Side-chain replacements in a nanobody against an NTF2 family protein

The target is a nuclear transport factor 2 (NTF2) family protein from Pseudomonadota, possibly a single domain of it. The site is a helical stretch together with neighbouring strands and loops.

Target sequence: MPQLSAEQLVQGQLDAYNAHDLEGFLTFFSDDVRLYRPPATTPVLSGKAEFGHFYASERFNVPTLRAEVVKRMVAGNKVIDQELIFGLGEEPRQVMVVFEIKAGLIHGMWSFAADQEQG

The binder is a 123-residue nanobody, numbered sequentially rather than by an antibody scheme.

Starting binder: QVQLVESGGGLVQAGGSLRLSCAASGAIKESNDMTWFRQAPGKEREFVAAVDFMNGITTYLPSVKGRFTISRDNAKNTVYLQMSSLKPEDTAVYYCGGRDLRRLFEFFEYDYWGQGTQVTVSS

Structure prediction before any mutation:
């Protein structure tokens, strides 16, 4: 069947995320997927099983959880989303996520918090 | 200060069983997520098993599913890993990582790590 584009894969996982559909969400990721939080160079989540545990326990257990994409950039096998995540506190949390696609699946994620400069 | 202490490792023949414990001391009592990992020499750390603190749902690395059972004693802040049908490829240092669930994490970090317990499975 036709392979999904990088953008279609990233949109698919976002739709499943917003449906709180863990099984569907995980289908968009490779078995060896990695999540990084730069400047750290070691992954903070490694492998689909750990992804599943994290999202079940820290995200999809929150009934009001919802992510909105403010801006998206697509370049080849990379997608960058600026997101607002609702439901994790009184204020939405802003993150930037870089997704990398390999072999038709999301293989890597690099996540950046919207930190404030210290005043 | 929070400490995680793993115990129960050792040398066992293939097909054997071991039970690992991860006990938390200090202030991380009622809301901790404690997860088992392992690392063999020259390999990356590998997620093994977790139990969701709130709903009790368990998650396993596919290669150990059906052989390993994770359980949690909330009153003791202890997580157990019952390993059966052990194979030489299960040889690794087993680590417990913990998260403080009372802090709503935006980022995917473990707050606490133990020193690990060696499991060696001989053929």
């Amino acid at each position: 069947m036709p392979q999904l584009s990088a953008e279609q894969l990233v949109q698919g996982q976002l739709d499943a995320y917003n449906a709180h559909d863990l099984e569907g969400f995980l289908t968009f990721f490779s078995d060896d997927v990695r999540l990084y939080r730069p400047p750290a160079t070691t992954p903070v989540l490694s492998g689909k099983a750990e992804f599943g545990h994290f999202y079940a326990s820290e995200r999809f257990n929150v009934p009001t959880l919802r992510a909105e994409v403010v801006k998206r950039m697509v370049a080849g096998n990379k997608v960058i989303d600026q997101e607002l995540i609702f439901g994790l506190g009184e204020e939405p949390r802003q993150v930037m996520v870089v997704f990398e696609i390999k072999a038709g699946l999301i293989h890597g994620m690099w996540s950046f918090a919207a930190d404030q400069e210290q005043g | 200060q929070v400490q995680l202490v793993e115990s129960g490792g050792g040398l066992v023949q293939a097909g054997g069983s071991l039970r690992l414990s991860c006990a938390a001391s200090g202030a991380i009592k009622e809301s901790n997520d404690m997860t088992w990992f392992r690392q063999a020499p020259g390999k990356e750390r590998e997620f093994v098993a977790a139990v969701d603190f709130m709903n009790g749902i368990t998650t396993y690395l596919p290669s150990v599913k059906g052989r390993f059972t994770i359980s949690r004693d909330n009153a003791k802040n202890t997580v157990y890993l019952q390993m059966s049908s052990l194979k030489p490829e299960d040889t690794a240092v087993y680590y417990c990582g913990g998260r403080d669930l009372r802090r709503l994490f935006e980022f995917f970090e473990y707050d606490y790590w133990g020193q690990g317990t060696q499991v060696t499975v001989s053929s």

All structures and outcomes here are computed predictions, untested by experiment.

At the start, binder F37, F47, A50 and T59 rest against the target helix carrying A49, E50 and H53, and binder D33 hydrogen-bonds to H53. Framework E44 forms a salt bridge with target R34. In CDR3, F107 and E109 meet target R37, while F108 lies against target F54. Each mutant is compared with the baseline, the best design so far.

1. Would D to F at position 52, T to G at 59 and L to Q at 101 tighten or loosen the grip on the target? Loosen it, the prediction says. In the baseline, CDR2 residue T59 lies against target A49 and H53, while D52 and CDR3 residue L101 only graze the helix. The mutant cannot be placed reliably. Glycine may give up useful packing, or phenylalanine may crowd the helix.

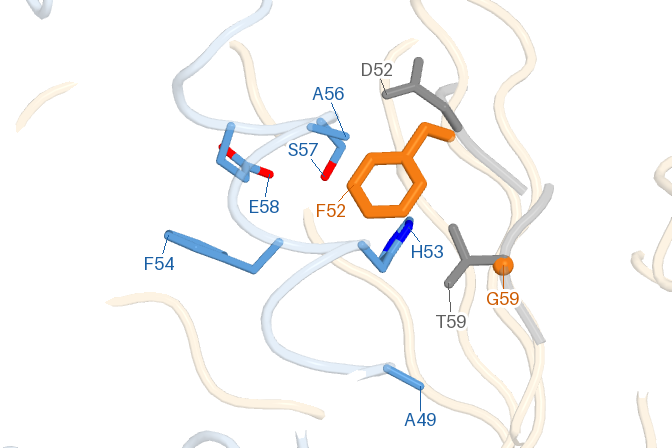
D to F at 52 and T to G at 59, overlaid on the baseline pose near target A49, H53 and S57, with old side chains gray, new ones orange and target residues blue. Here and below, any dashes link polar atoms that lie close in one sampled model; only those that persist from model to model count as bonds in the text.

2. Is the mutant with R to S at position 99 and F to Y at 105 a stronger binder? No, it is predicted to be weaker. Both CDR3 residues start with marginal contacts, R99 with target F54 and E58, and F105 with target R93. The mutant's placement is uncertain, and such faint contacts do little to explain the loss.

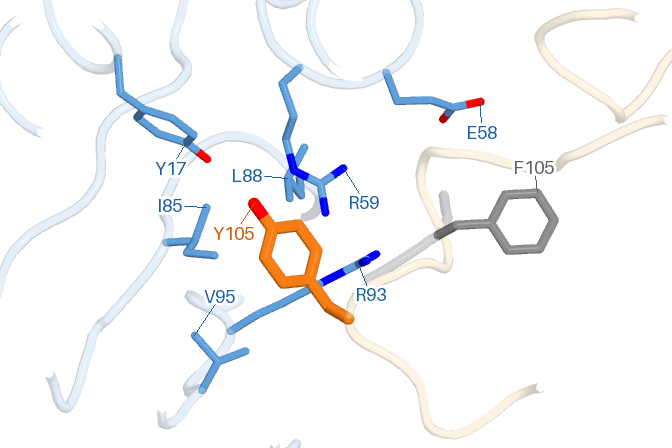
F to Y at 105, overlaid on the baseline pose near target R59, L88 and R93.

3. Would L to P at position 104, F to N at 107 and Y to I at 110 make binding worse or better? Worse, as modelled. Of these CDR3 residues, only F107 has a substantial contact, against target R37. No dependable pose emerges. Proline restricts the backbone and might distort the loop, but its effect cannot be separated from losing the aromatic rings.

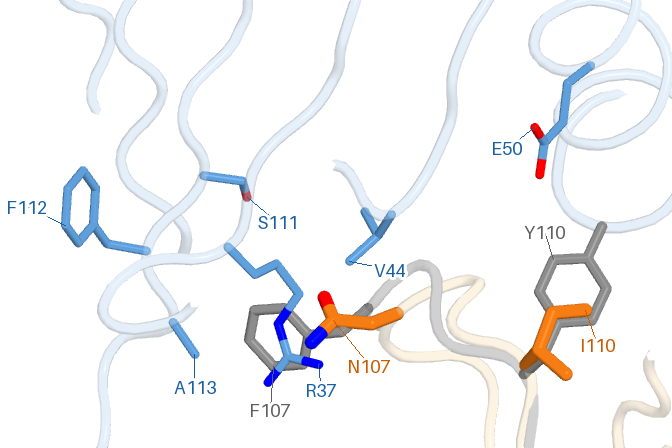
F to N at 107 and Y to I at 110, overlaid on the baseline pose near target R37, V44 and E50.

4. Does the binder bind better with D to Y at position 33, R to S at 99 and E to I at 109? No, it is expected to bind worse. Replacing D33 in CDR1 removes a like charge near target E58, but also the carboxylate that hydrogen-bonds to target H53. Isoleucine cannot keep E109's salt bridge to target R37. These losses may matter, though the new pose is too uncertain to tell.

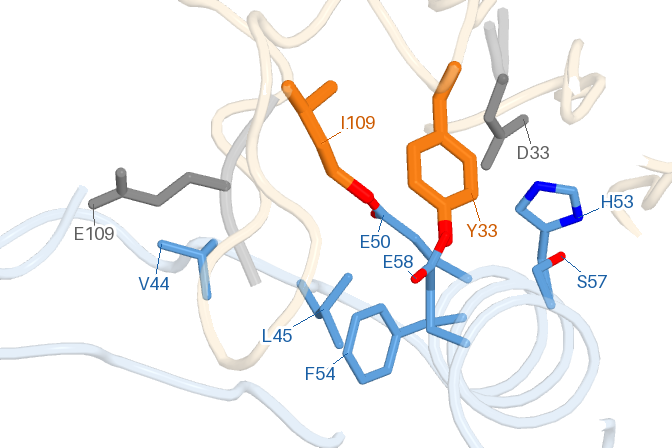
D to Y at 33 and E to I at 109, with target E50, H53 and E58.

5. If the binder carried M to R at position 54 and L to G at 104, would binding get stronger? Yes, much stronger by prediction. Neither original residue holds a steady contact. In CDR2, R54 now forms a salt bridge with target E58 and a hydrogen bond to the target S57 backbone, while G104 just brushes target R93. Binder I57 also settles against target A56, and T59 hydrogen-bonds to target H53. Charge pairing is a plausible cause, although glycine may help too. This becomes the baseline.

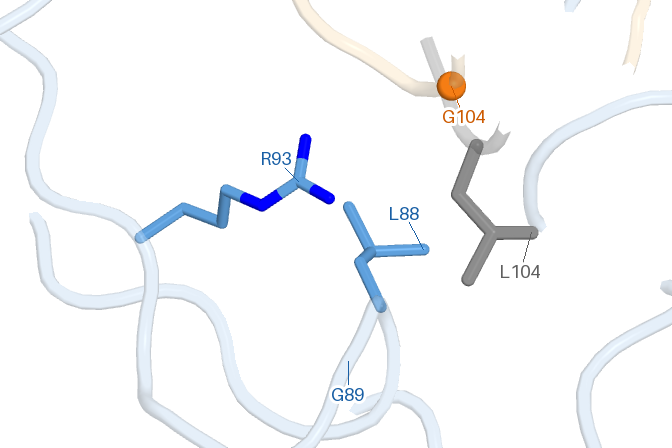
L to G at 104, with target L88, G89 and R93.

6. What is the verdict on N to D at position 32, R to G at 102 and F to L at 108? Favourable: predicted binding improves. Position 32 makes no lasting contact either way, and G102 comes just within reach of target E58. L108 keeps the hydrophobic contact with target V44 and F54 but gives up L35 and R37. The contacts offer no clear reason for the gain. All three replacements carry forward.

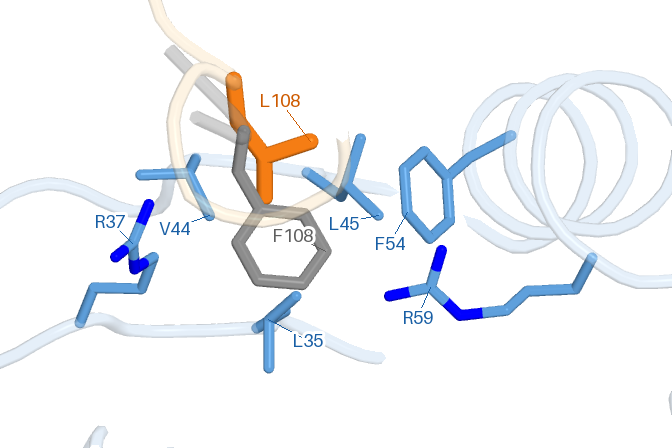
F to L at 108, with target L35, R37, V44 and F54.

7. Would D to N at position 52 and F to L at 53 tighten or loosen the modelled grip? Neither, likely. N52 stays against target S57 but shifts its hydrogen bond from S57 to E58, and position 53 remains uninvolved. Binder N55 takes over from R54 in bonding to the target S57 backbone. Binder R99 gains a salt bridge to target E50 and a hydrogen bond to the V44 backbone. The rearrangement brings no net gain, so the baseline stays.

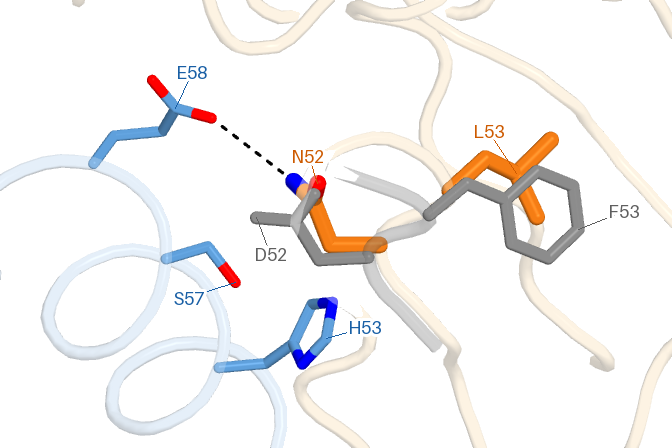
D to N at 52 and F to L at 53, with target H53, S57 and E58.

8. Is the mutant with N to S at position 55 and R to S at 99 a stronger binder? No, it is computed to be far weaker, with no reliable docking. In the baseline, CDR2 residue N55 skims target S57 and N61, and R99 skims target L45. Contacts this light do not account for the drop; either residue might instead support the binder's loop shape.

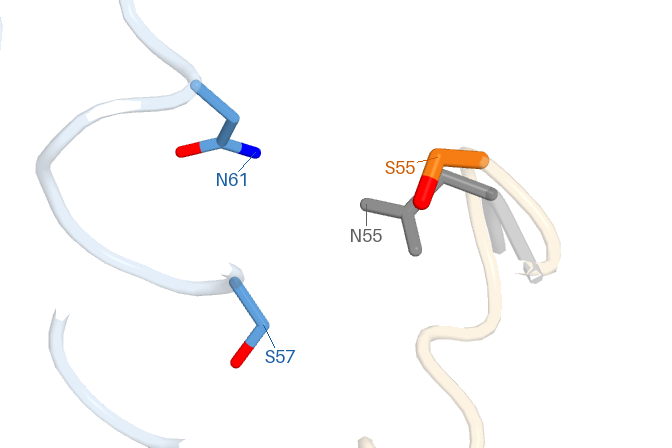
N to S at 55, with target S57 and N61.

9. Would V to H at position 51, I to W at 57 and F to Y at 105 make binding worse or better? Far worse, in the prediction. H51 grazes target H53 as valine does, W57 keeps the contact with target A56, and Y105 spreads across target R59, L88 and R93. However, binder D52 loses its hydrogen bond to target S57. The larger side chains may unsettle CDR2, and the added contact does not compensate.

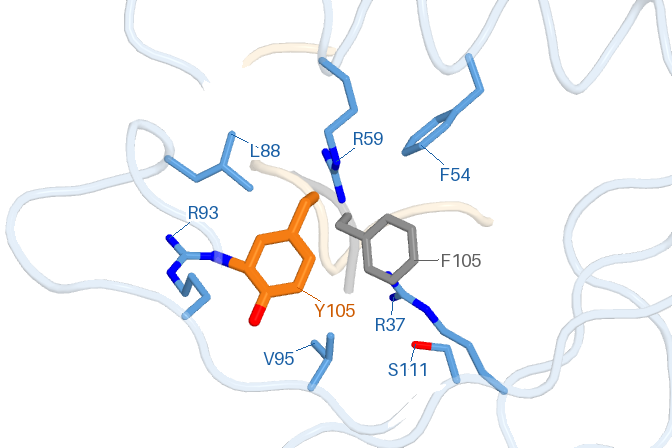
F to Y at 105, with target R59, L88 and R93.

10. Does the binder bind better with N to D at position 55 and R to T at 99? No, modelled binding is much worse. The positions from mutant 8 again yield no trustworthy pose. Aspartate nearly matches asparagine in size, so its charge or lost amide donor could matter, but so could removing the arginine.

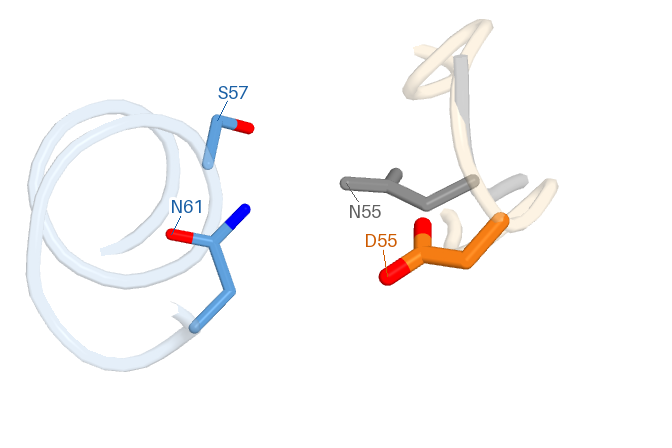
N to D at 55, overlaid on the baseline pose near target S57 and N61.

11. If the binder carried N to D at position 55, I to V at 57, G to D at 104 and F to W at 105, would binding get stronger? No, it is predicted to weaken sharply. D104 gains a salt bridge to target R93, and W105 covers target R59, L88, R93 and V95. Meanwhile CDR2 loosens: D55 has no steady partner, V57 leaves target A56, and D52 no longer nestles against target S57. Gains at the edge apparently cannot offset a poorer fit on the helix.

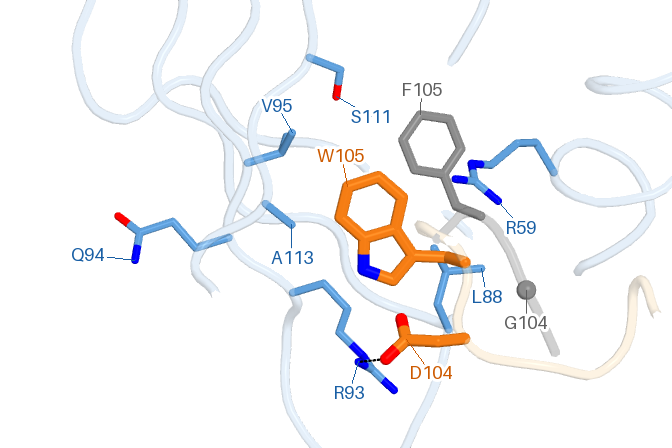
G to D at 104 and F to W at 105, with target R59, L88, R93 and V95.

12. What is the verdict on S to V at position 31, D to N at 52, F to G at 105 and F to N at 107? Favourable, with stronger computed binding. N52 hydrogen-bonds to both target S57 and E58, and binder N55 replaces R54 at the S57 backbone. The backbones of G105 and G104 bond to target E58 and R59 respectively, suggesting that losing the ring lets CDR3 approach closely. V31 makes no steady contact, and N107 only brushes target R37. N52 gave no gain in mutant 7, so it may need these companions. This is the new baseline.

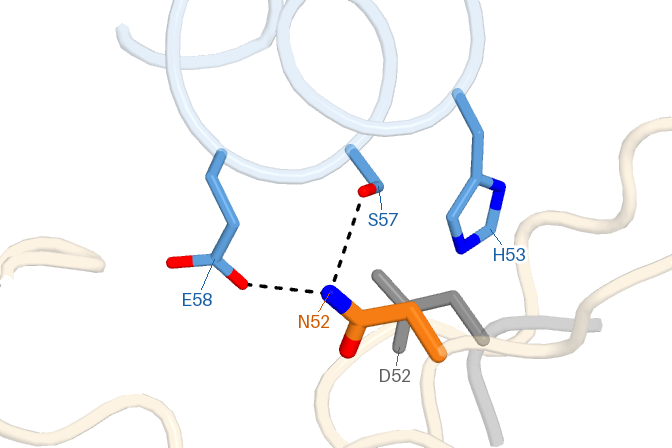
D to N at 52, with target H53, S57 and E58.

13. Would I to L at position 57, L to P at 101, E to G at 106 and L to G at 108 tighten or loosen the grip? Neither, according to the prediction. L57 moves from target A56 and S57 to H53, and P101 abandons target E58. G106 trades a salt bridge with target R93 and a backbone bond to R37 for a backbone bond to R59. G108 loses most of leucine's packing. Binder R54 regains the target S57 backbone, but the contacts hardly explain why so much loss is tolerated. The baseline stays.

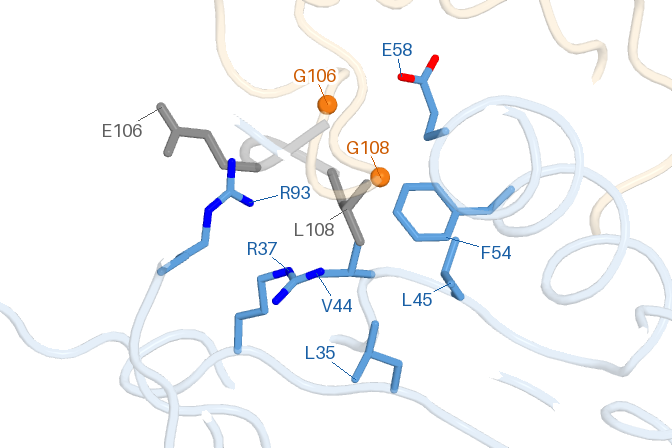
L to G at 108 and E to G at 106, with target R37, V44, F54 and R93.

14. Is the mutant with N to S at position 52, I to L at 57, G to L at 104 and L to F at 108 a stronger binder? No, it is modelled as weaker. L57 keeps its partners, F108 adds target L35, and L104 reaches target L88 and G89. But the shorter S52 loses the hydrogen bonds to target S57 and E58, and the binder's G105 backbone releases E58. Extra hydrophobic contact seems a poor exchange for these polar links.

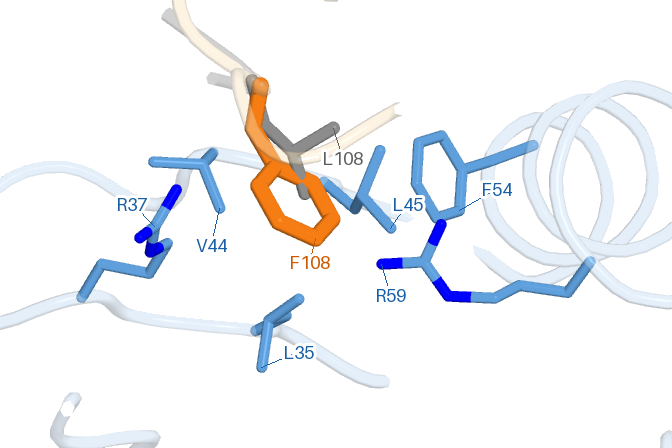
L to F at 108, with target L35, R37, V44 and F54.

15. Would R to K at position 99 and G to I at 105 make binding worse or better? Worse, by computation. K99 forms a salt bridge to target E58, while binder R54 loses its own. I105 meets target L88 and switches its backbone bond from E58 to R59. Binder N52 lets go of target S57, and G104 of target R59. Lysine may compete with R54, or isoleucine may displace the loop.

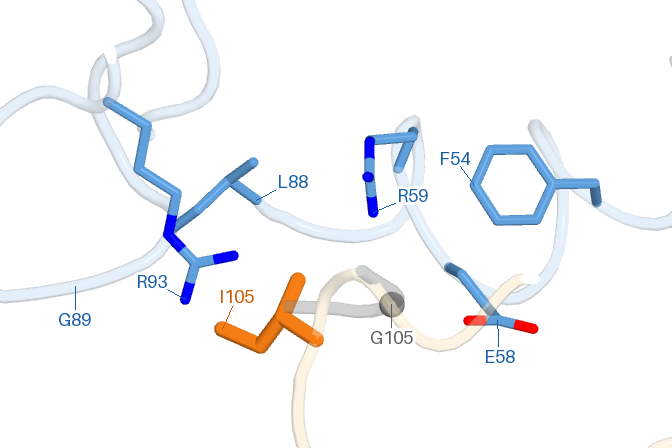
G to I at 105, with target E58, R59 and L88.

16. Does the binder bind better with N to D at position 55 and R to Y at 99? No, predicted binding is far worse. D55 loses the hydrogen bond to the target S57 backbone, consistent with aspartate lacking an amide donor, although binder R54 picks it up. Y99 merely grazes target F54. The bonds from binder N52 to target S57 and binder G105 to target E58 also disappear, suggesting a disturbance across both loops.

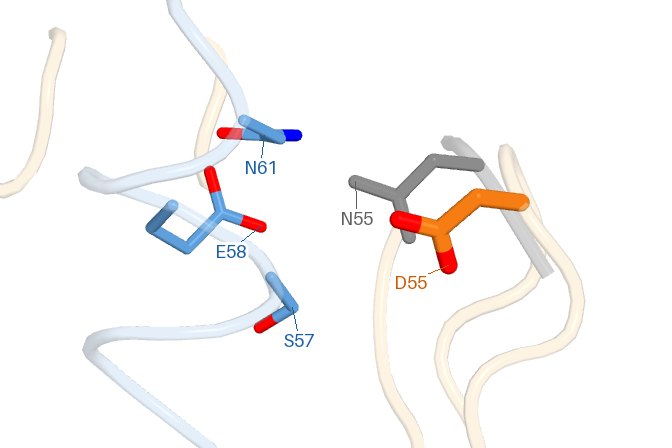
N to D at 55, with target S57, E58 and N61.

The best design is mutant 12, which includes the replacements of mutants 5 and 6 and is predicted to bind far better than the start, with a confidently modelled interface.

Final binder: QVQLVESGGGLVQAGGSLRLSCAASGAIKEVDDMTWFRQAPGKEREFVAAVNFRNGITTYLPSVKGRFTISRDNAKNTVYLQMSSLKPEDTAVYYCGGRDLGRGGENLEYDYWGQGTQVTVSS

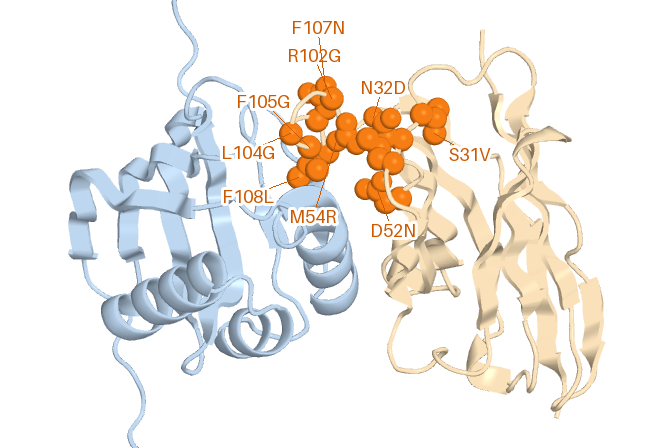
The final complex, with the target pale blue, the binder pale orange and side chains that differ from the start as orange spheres.

The predictions favour a binder anchored on the target helix. Binder F37, F47, A50 and T59 cover target A49, E50 and H53, with D33 and T59 hydrogen-bonding to H53. Around target A56, S57 and E58, they favour a positive charge at binder position 54, amides at 52 and 55, and a medium aliphatic side chain at 57. Glycines at 104 and 105 appear to let the backbone reach target E58, R59 and R93. Binder E44 pairs with target R34. E106 pairs with target R93 and L108 covers target V44 and F54, though mutant 13 suggests these two are dispensable.

The predictions discourage adding bulk at 104 or 105 and replacing N55 or R99. Every mutant that alters either of the last two fares worse, even though R99 has little direct contact. Since all replacements come in groups, these preferences are inferences rather than isolated effects.